# Fitting a minibinder to a strand edge and its neighbouring helix

An exposed β-strand offers backbone groups that want hydrogen-bond partners, but a binder that pairs with them must also accommodate the side chains around them. On this target, an antibiotic biosynthesis monooxygenase from Alphaproteobacteria, the strand mixes greasy and positively charged residues, while the helix beside it presents polar, acidic and hydrophobic ones. All structures and outcomes described here are computed, and none has been measured.

Target sequence: MMTTLRLQTSAILLAGSIFNGGGAMAQEGPGQGYARIANGAYSVVAEVRAKPGKEAELRAITLPLIELVRGDPANLVYFLQENRETPGHFIFYEIFANEADFEAHNAMPYVQEWFAKLPDLAEGGVKVMRMQVLAPAGN

Starting binder: MTKLEKVKKRLKKRGLELEVKEIELEDGPYAQFIIIDPEANWEYIVTVPLEENEEELLKAVRKAKKQFAEWAGIEDEEEEEEE

Co-folded model of the target and the binder:
């Protein structure tokens, strides 16, 4: 099924999207990056725990997701976090513009391939909570 | 009624939903089980190879259901009916 859905995938030609120093980079001050996330944005909190002795392996297969997800134009926030007291206990904090964008992301082959590796590495499955971002008035 | 449909029905009695998706990856097909608690607003996702028969899929679902019960601090209703 996944093989046929991507036949029309022409190479995304945004590889040349680079910042040149000619214009003002829209670099915001401290804390201002959060102000652009709209009220009601689609957020996900996900949790996975490594099997005993599989902490490093789970980490190794999970870290590559960071760059892949952040490369998705619809991704607004993606933090992979590891419990400071418990190696191999990870929390994903993710924000997308809307549910459809998250669902499209979740269907990507590299995401599903990650899920498929978990039976050998994780204790159980992945717990997922669906959230919405609350923003102050004026956002 | 298939065994999977019986599991879905028992979960529904407890206020839980089960979705099953098939996913084709390079090394073959997988089944993805999603146990949903709509009242608590969370999901529990387990992905396993589909190449095994229905009995193996049911084992994975029952294991996920047991892990969910333990995680949630509730009693897991054991299947009294056989395969």
């Amino acid at each position: 099924m996944m093989t046929t859905l991507r036949l029309q995938t022409s190479a995304i030609l945004l590889a040349g999207s680079i910042f040149n120093g000619g214009g003002a980079m829209a670099q915001e001050g401290p804390g201002q990056g959060y102000a652009r996330i709209a009220n009601g944005a689609y957020s996900v909190v996900a949790e996975v725990r490594a099997k005993p002795g599989k902490e490093a392996e789970l980490r190794a297969i999970t870290l590559p997701l960071i760059e892949l997800v952040r490369g998705d134009p619809a991704n607004l926030v993606y933090f992979l976090q590891e419990n400071r007291e418990t190696p191999g206990h990870f929390i994903f904090y993710e924000i997308f513009a809307n549910e459809a964008d998250f669902e499209a992301h979740n269907a990507m082959p590299y995401v599903q391939e990650w899920f498929a590796k978990l039976p050998d590495l994780a204790e159980g499955g992945v717990k997922v909570m669906r959230m919405q971002v609350l923003a102050p008035a004026g956002n | 009624m298939t065994k999977l449909e019986k599991v879905k029905k028992r979960l529904k009695k407890r206020g839980l939903e089960l979705e099953v998706k098939e996913i084709e990856l390079e090394d073959g097909p997988y089944a993805q089980f999603i146990i949903i608690d709509p009242e608590a607003n969370w999901e529990y996702i387990v992905t396993v190879p589909l190449e095994e028969n229905e009995e193996e899929l049911l084992k994975a679902v029952r294991k996920a259901k047991k892990q969910f019960a333990e995680w949630a601090g509730i009693e897991d209703e054991e299947e009294e009916e056989e395969e």

The binder has 83 residues, so any higher residue number belongs to the target. Its third strand pairs with the target through backbone hydrogen bonds from Glu43 to Val128 and from Ile45 to Val126. Binder residues Ile23, Leu25, Tyr30, Gln32 and Thr47 meet the target helix between Gln112 and Ala116. Each trial mutates the parent sequence, meaning the best design so far.

## The paired strand and the helix beside it

Trial 1, E24D/T47S, ranks lower than the starting design. Position 24, in the binder's first strand, makes no steady target contact with either acid. Thr47 rests against Phe115 and Ala116, whereas serine, lacking the methyl group, reaches only Phe115. Thinner packing is a plausible cost, though the mutations are not separated.

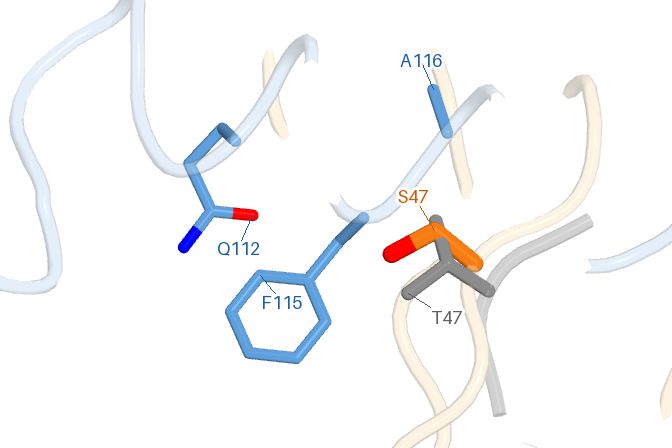
T47S beside Gln112, Phe115 and Ala116, with the old side chain gray, the new one orange and target residues blue. Each close-up shows one of several predicted models, with close polar atoms joined by dashes; the text counts only contacts that most of the models share.

In trial 2, E43D/T47V gives a poorer predicted binder. Asp43 keeps glutamate's backbone bond to Val128 and its salt bridge to Arg130. Val47, with a methyl in place of threonine's hydroxyl, still touches Phe115 and Ala116. The contacts do not explain the drop.

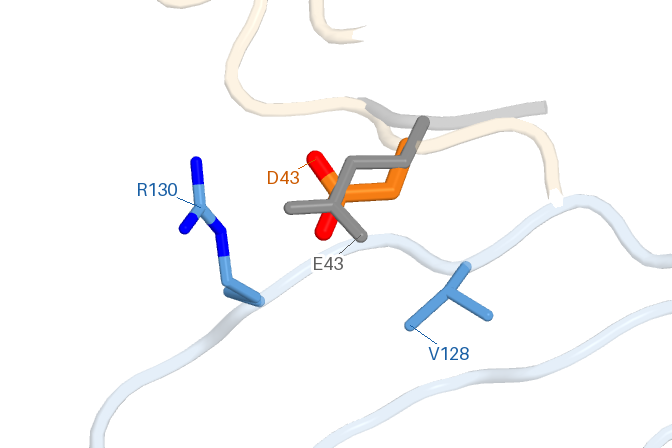
E43D with target Val128 and Arg130.

With D27S/W42E in trial 3, predicted binding is improved. Asp27, in a binder loop, had no steady partner. Ser27 hydrogen-bonds to Glu113 through both backbone and side chain, and neighbouring Glu26 trades an approach between like charges for a backbone bond to Glu113. On the paired strand, Glu42 lies against Lys127 and Met129 as tryptophan did and adds a salt bridge to Lys127, while Ile45 gains contact with Val128. Both mutations suit the local charges, so either could contribute, and both enter the parent sequence.

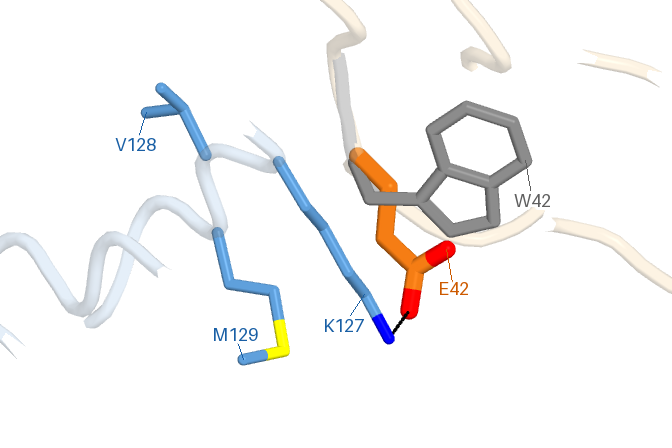
W42E with target Lys127, Val128 and Met129.

Trial 4 makes I45T, and the design ranks lower. Threonine retains the backbone bond to Val126 and the contact with Phe115 but no longer reaches Val128, which Glu43 now touches. A smaller, polar side chain probably fills this greasy spot less well.

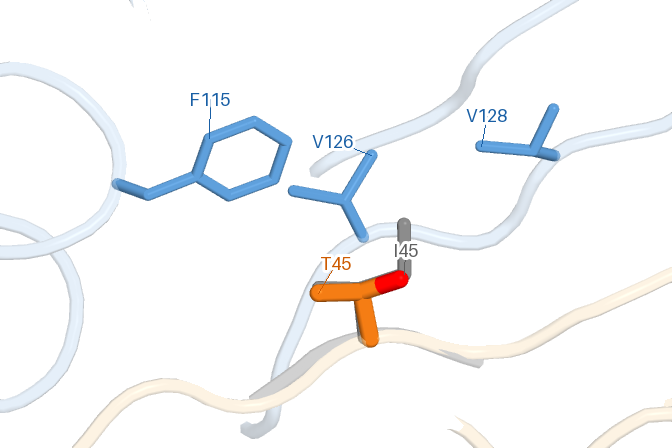
I45T among target Phe115, Val126 and Val128.

E43D/A72M, in trial 5, leaves predicted binding essentially unchanged. Asp43 preserves the bonds to Val128 and Arg130, and binder Asn41 gains a backbone pairing with Arg130. In the binder's third helix, Met72 only grazes Lys127, where alanine had no steady contact. Neither mutation is kept.

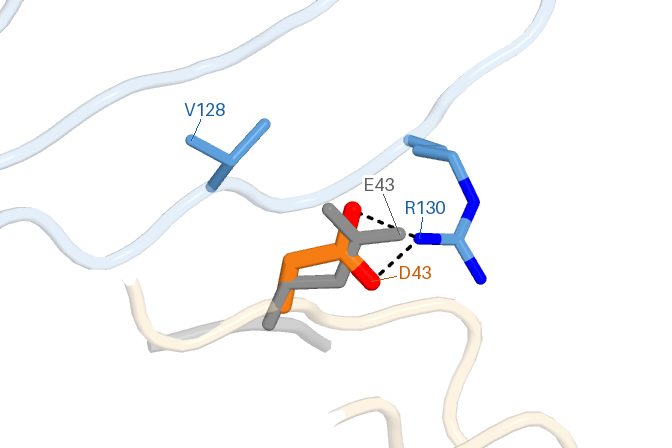
E43D beside target Val128 and Arg130.

Predicted binding is reduced by Q32E in trial 6. Gln32, in the binder's second strand, hydrogen-bonds to Gln112, while glutamate makes only glancing contact. The backbone bonds from Glu26 and Ser27 to Glu113 disappear too. Glutamate gives up the amide's hydrogen-bond donor and brings negative charge toward an already acidic helix, and either could be responsible.

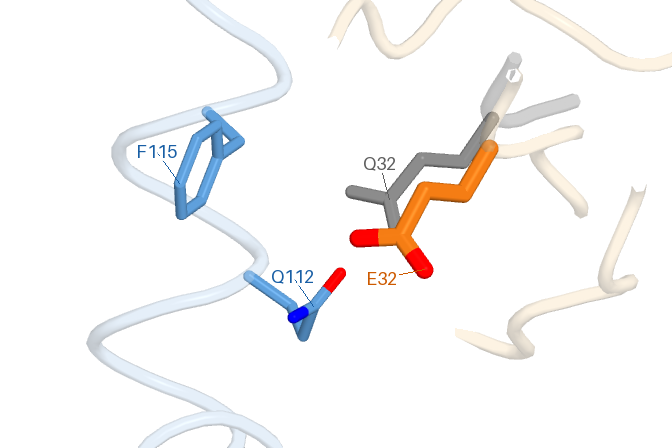
Q32E with target Gln112 and Phe115.

Trial 7 tests E43D alone and yields a better predicted binder, which becomes the parent sequence. The bonds to Val128 and Arg130 persist and Asn41 again pairs with the Arg130 backbone, although Ile45 loses touch with Val128. The shorter acid may let the strands close further at this end. In hindsight, A72M seems to have offset this benefit in trial 5, and suspicion in trial 2 falls on T47V, though that parent differed.

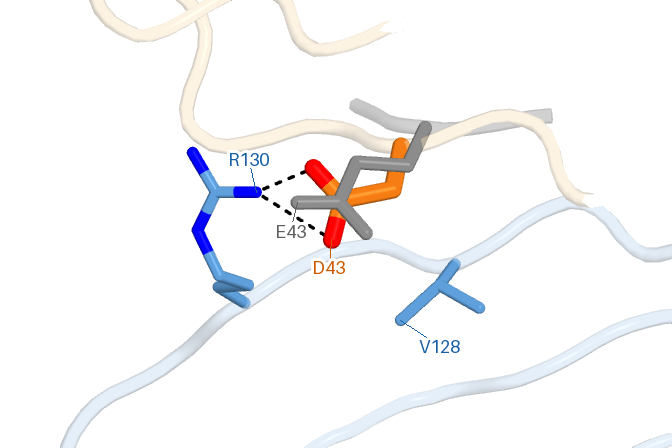
E43D as a single mutation, with target Val128 and Arg130.

## Around Lys127 and Arg130

In trial 8, E42F/Y44H ranks far lower. Glu42 touches only Met129 in this parent's model, and phenylalanine reaches Lys127 as well. His44 lies against Lys127 as tyrosine did. Contacts alone do not account for the fall, though losing an acid near the lysine and shrinking the ring at 44 may both matter.

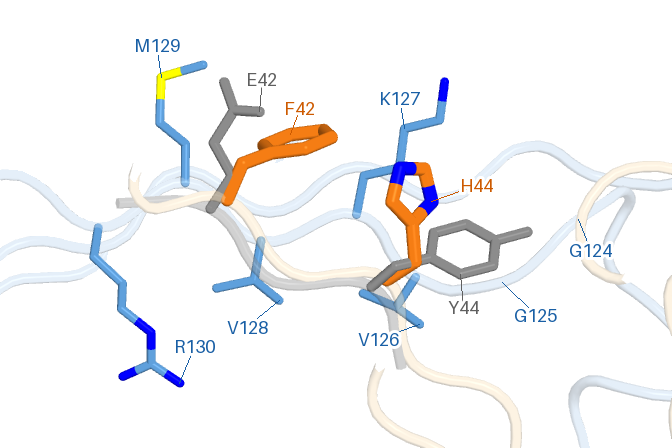
E42F/Y44H along the target segment from Gly124 to Arg130.

D43Y/T47L makes trial 9 a much poorer predicted binder. Tyr43 keeps the backbone bond and leans on Val128 and Arg130, but cannot form aspartate's salt bridge. Leu47 still meets Phe115 and Ala116, while Ile23 loses Gln112. The missing charge pair and the added bulk are both candidate causes.

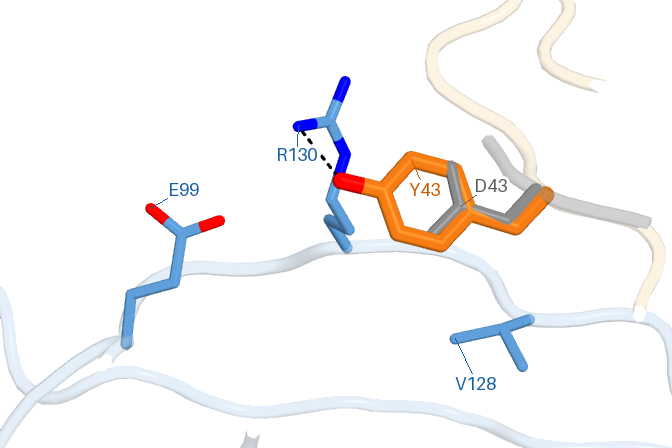
D43Y with target Glu99, Val128 and Arg130.

Trial 10, N41G/D76G, ranks higher, and both mutations join the parent sequence. Gly41 gives up asparagine's packing against Arg130 but keeps the backbone pairing. Position 76, in the binder's fourth helix, has no steady target contact before or after. Elsewhere, binder Ala64 gains a backbone hydrogen bond with Gly124, adding an anchor in the loop that leads into the target strand.

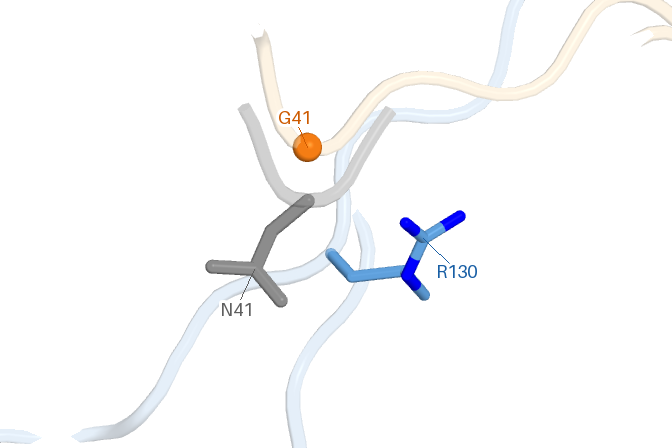
N41G beside target Arg130.

Predicted binding is sharply reduced in trial 11 by Q32Y/D43N. Tyr32 bonds to the backbone of Gln112 and presses against that residue and Phe115, replacing glutamine's hydrogen bond. Neutral Asn43 holds the Val128 backbone but loses the Arg130 salt bridge. The binder shifts: Gln67 gains contact with Gly124, while the backbone bonds of Ser27 and Ala64 and the Thr47 contact with Ala116 are lost. Crowding at 32 and lost charge at 43 could each contribute.

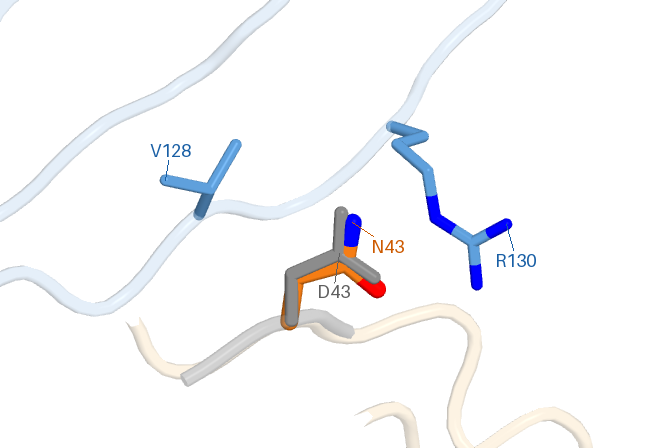
D43N with target Val128 and Arg130, the old binder laid onto the new pose.

Y30K/E42Q, trial 12, also ranks far lower. Lys30, in the second strand, touches Ala116 as tyrosine did, but with a flexible chain in place of a flat ring. Gln42 stays against Lys127 and Met129 without the salt bridge that Glu42 makes in this parent, and the Ala64 bond to Gly124 goes. The blame cannot be divided between the two mutations.

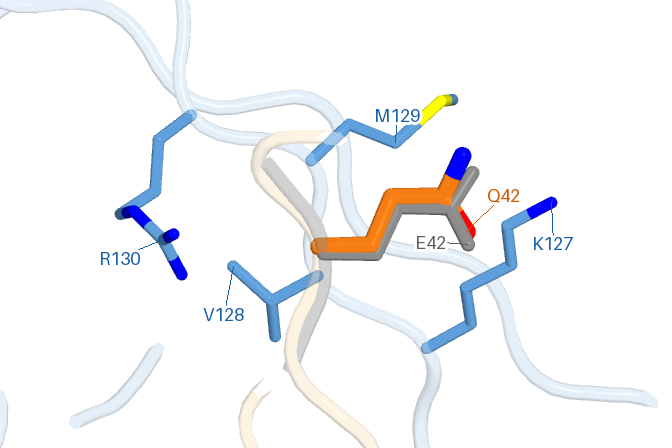
E42Q with target Lys127, Val128, Met129 and Arg130.

Trial 13 restores asparagine with G41N, and predicted binding is about the same, so Gly41 stays. Asn41 keeps the backbone pairing and adds hydrogen bonds and packing with Arg130, to no evident benefit. This points to D76G as the likelier source of the gain in trial 10, by an indirect route that its contacts do not reveal.

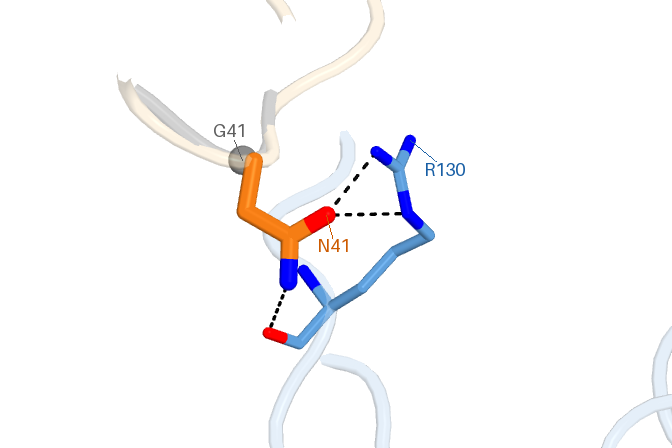
G41N beside target Arg130.

## The target helix and the glycine loop

L25Q/E42Q gives a poorer predicted binder in trial 14. Leu25, in the first strand, lies across Gln112 and Glu113, but glutamine retains only Glu113. Gln42 loses the Lys127 salt bridge and merely brushes the target strand. Ser27 releases Glu113 and Thr47 leaves Ala116. New bonds from binder Asp37 to Arg130 and Tyr44 to Gly125 apparently fail to make up for these losses.

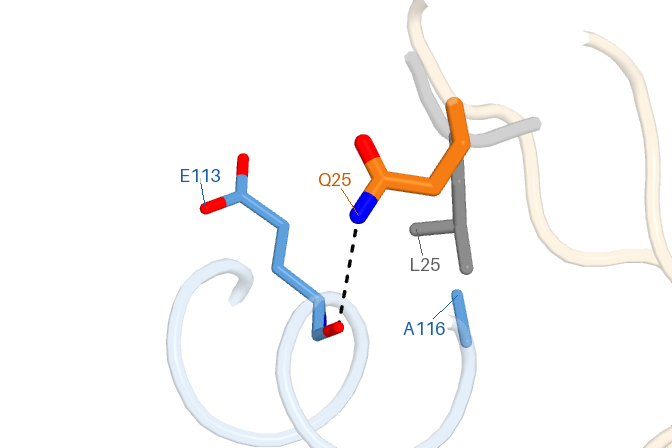
L25Q with target Glu113 and Ala116, the old binder laid onto the new pose.

With T47M alone, trial 15 ranks far lower. Methionine keeps threonine's contacts with Phe115 and Ala116 and extends to Gln112, while binder Lys65 loses Gly124. Since serine, valine and leucine also appeared in lower-ranking designs, the position may need threonine's particular combination of compact branching and a hydroxyl.

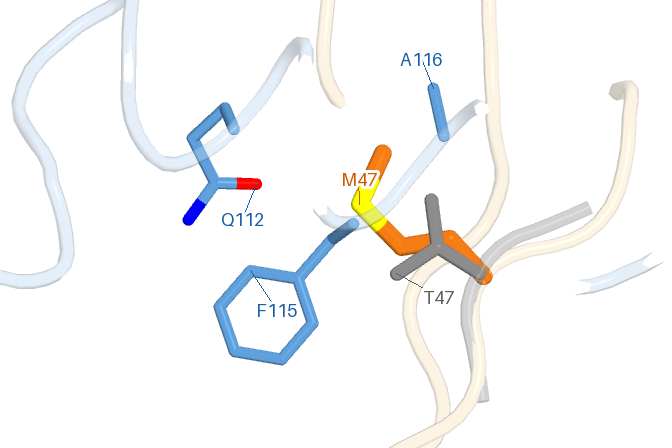
T47M among target Gln112, Phe115 and Ala116.

In trial 16, S27R/K65S greatly reduces predicted binding. Arg27 forms a salt bridge with Glu113, but the hydrogen bonds from Ser27 and the Glu26 backbone are lost. In another binder loop, Ser65 drops lysine's contact with Gly124, and the Ala64 bond goes with it, although Tyr44 gains contacts with Gly125 and Val126. An attractive charge pair need not rescue a design that loosens both loops.

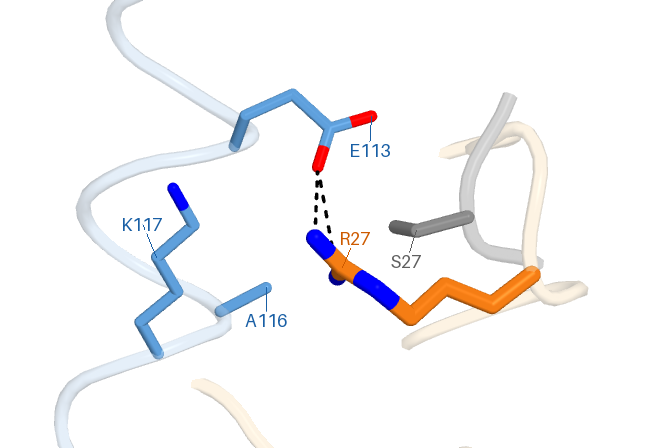
S27R with target Glu113, Ala116 and Lys117.

Trial 17, K65Y, is a poorer predicted binder. Like serine, tyrosine makes no steady target contact, and the Ala64 bond again disappears. Glu42 also loses its packing against Lys127, while Asp37 and Tyr44 gain bonds to Arg130 and Gly125. Lysine's long, flexible chain may help seat the binder against Gly124 in a way that neither replacement does.

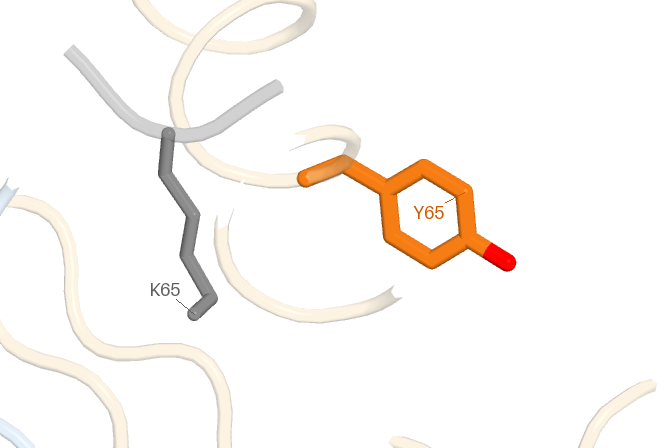
K65Y with the old binder laid onto the new pose and no target residue close enough to draw.

E42S/I45L ranks far lower in trial 18. Ser42 is too short for more than fleeting contact with Lys127 and Met129, and the salt bridge is gone. Leu45 keeps Phe115 and the Val126 backbone bond and adds Val128. The lost acid is the more visible cost, but leucine also suits strands less well than β-branched isoleucine.

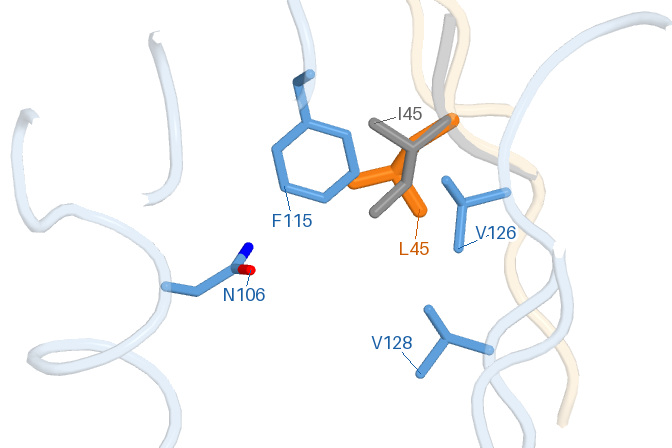
I45L among target Asn106, Phe115, Val126 and Val128.

For Y44F/T47I in trial 19, predicted binding is much reduced. Without tyrosine's hydroxyl, the ring at 44 contacts Gly124 and Gly125 instead of Lys127. Ile47 keeps Phe115 but loses Ala116. Ile45 reaches Val128, yet the Gln32 bond to Gln112 and the Ser27 backbone bond vanish, and Glu26 again nears the like charge of Glu113. Together, the mutations appear to unsettle the fit to the helix.

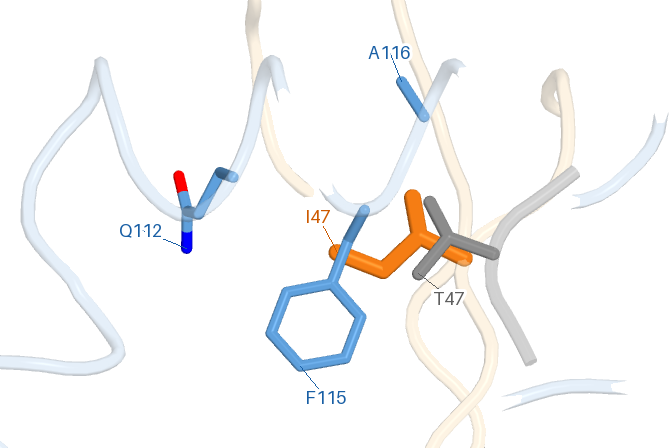
T47I with target Gln112, Phe115 and Ala116.

## What this target wants from a binder

The best design is that of trial 10, carrying D27S/N41G/W42E/E43D/D76G. It ranks far higher than the start, and its interface is predicted with confidence.

Final binder: MTKLEKVKKRLKKRGLELEVKEIELESGPYAQFIIIDPEAGEDYIVTVPLEENEEELLKAVRKAKKQFAEWAGIEGEEEEEEE

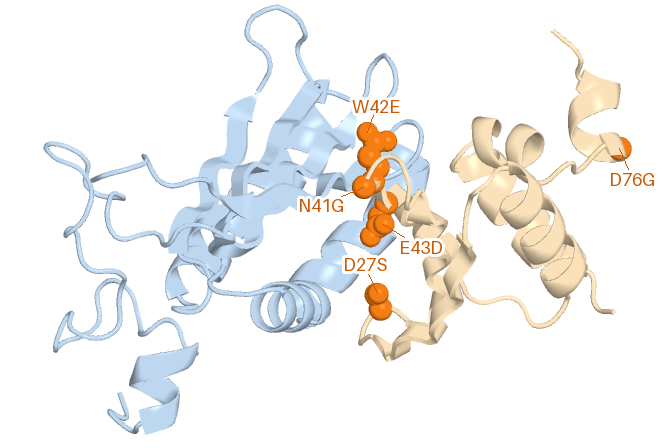
The whole final complex, target pale blue and binder pale orange, with side chains that differ from the start as orange spheres.

The predictions favor a binder strand whose positions 41, 43 and 45 pair with the backbone of Arg130, Val128 and Val126. Acids suit the target's basic residues: glutamate at 42 for Lys127, and aspartate in preference to glutamate at 43 for Arg130. Position 41 accepts glycine or asparagine. Isoleucine at 45 and threonine at 47 fit against Phe115.

At the helix, the models favor neutral hydrogen-bonding side chains, with Gln32 facing Gln112 and Ser27 facing Glu113. Lys65 and the Ala64 backbone hold the Gly124 loop. Leu25, Tyr30 and Tyr44 supply packing and are reasonable to keep, though none was mutated alone.

The predictions argue against an acid at 32, a small polar residue at 45, a long side chain at 47 and replacing Lys65. Every design that removed an acid from 42 or 43 also ranked lower, always alongside another mutation. Added contacts are a poor guide by themselves, especially when they come at the expense of the hydrogen bonds to Glu113 and Gly124.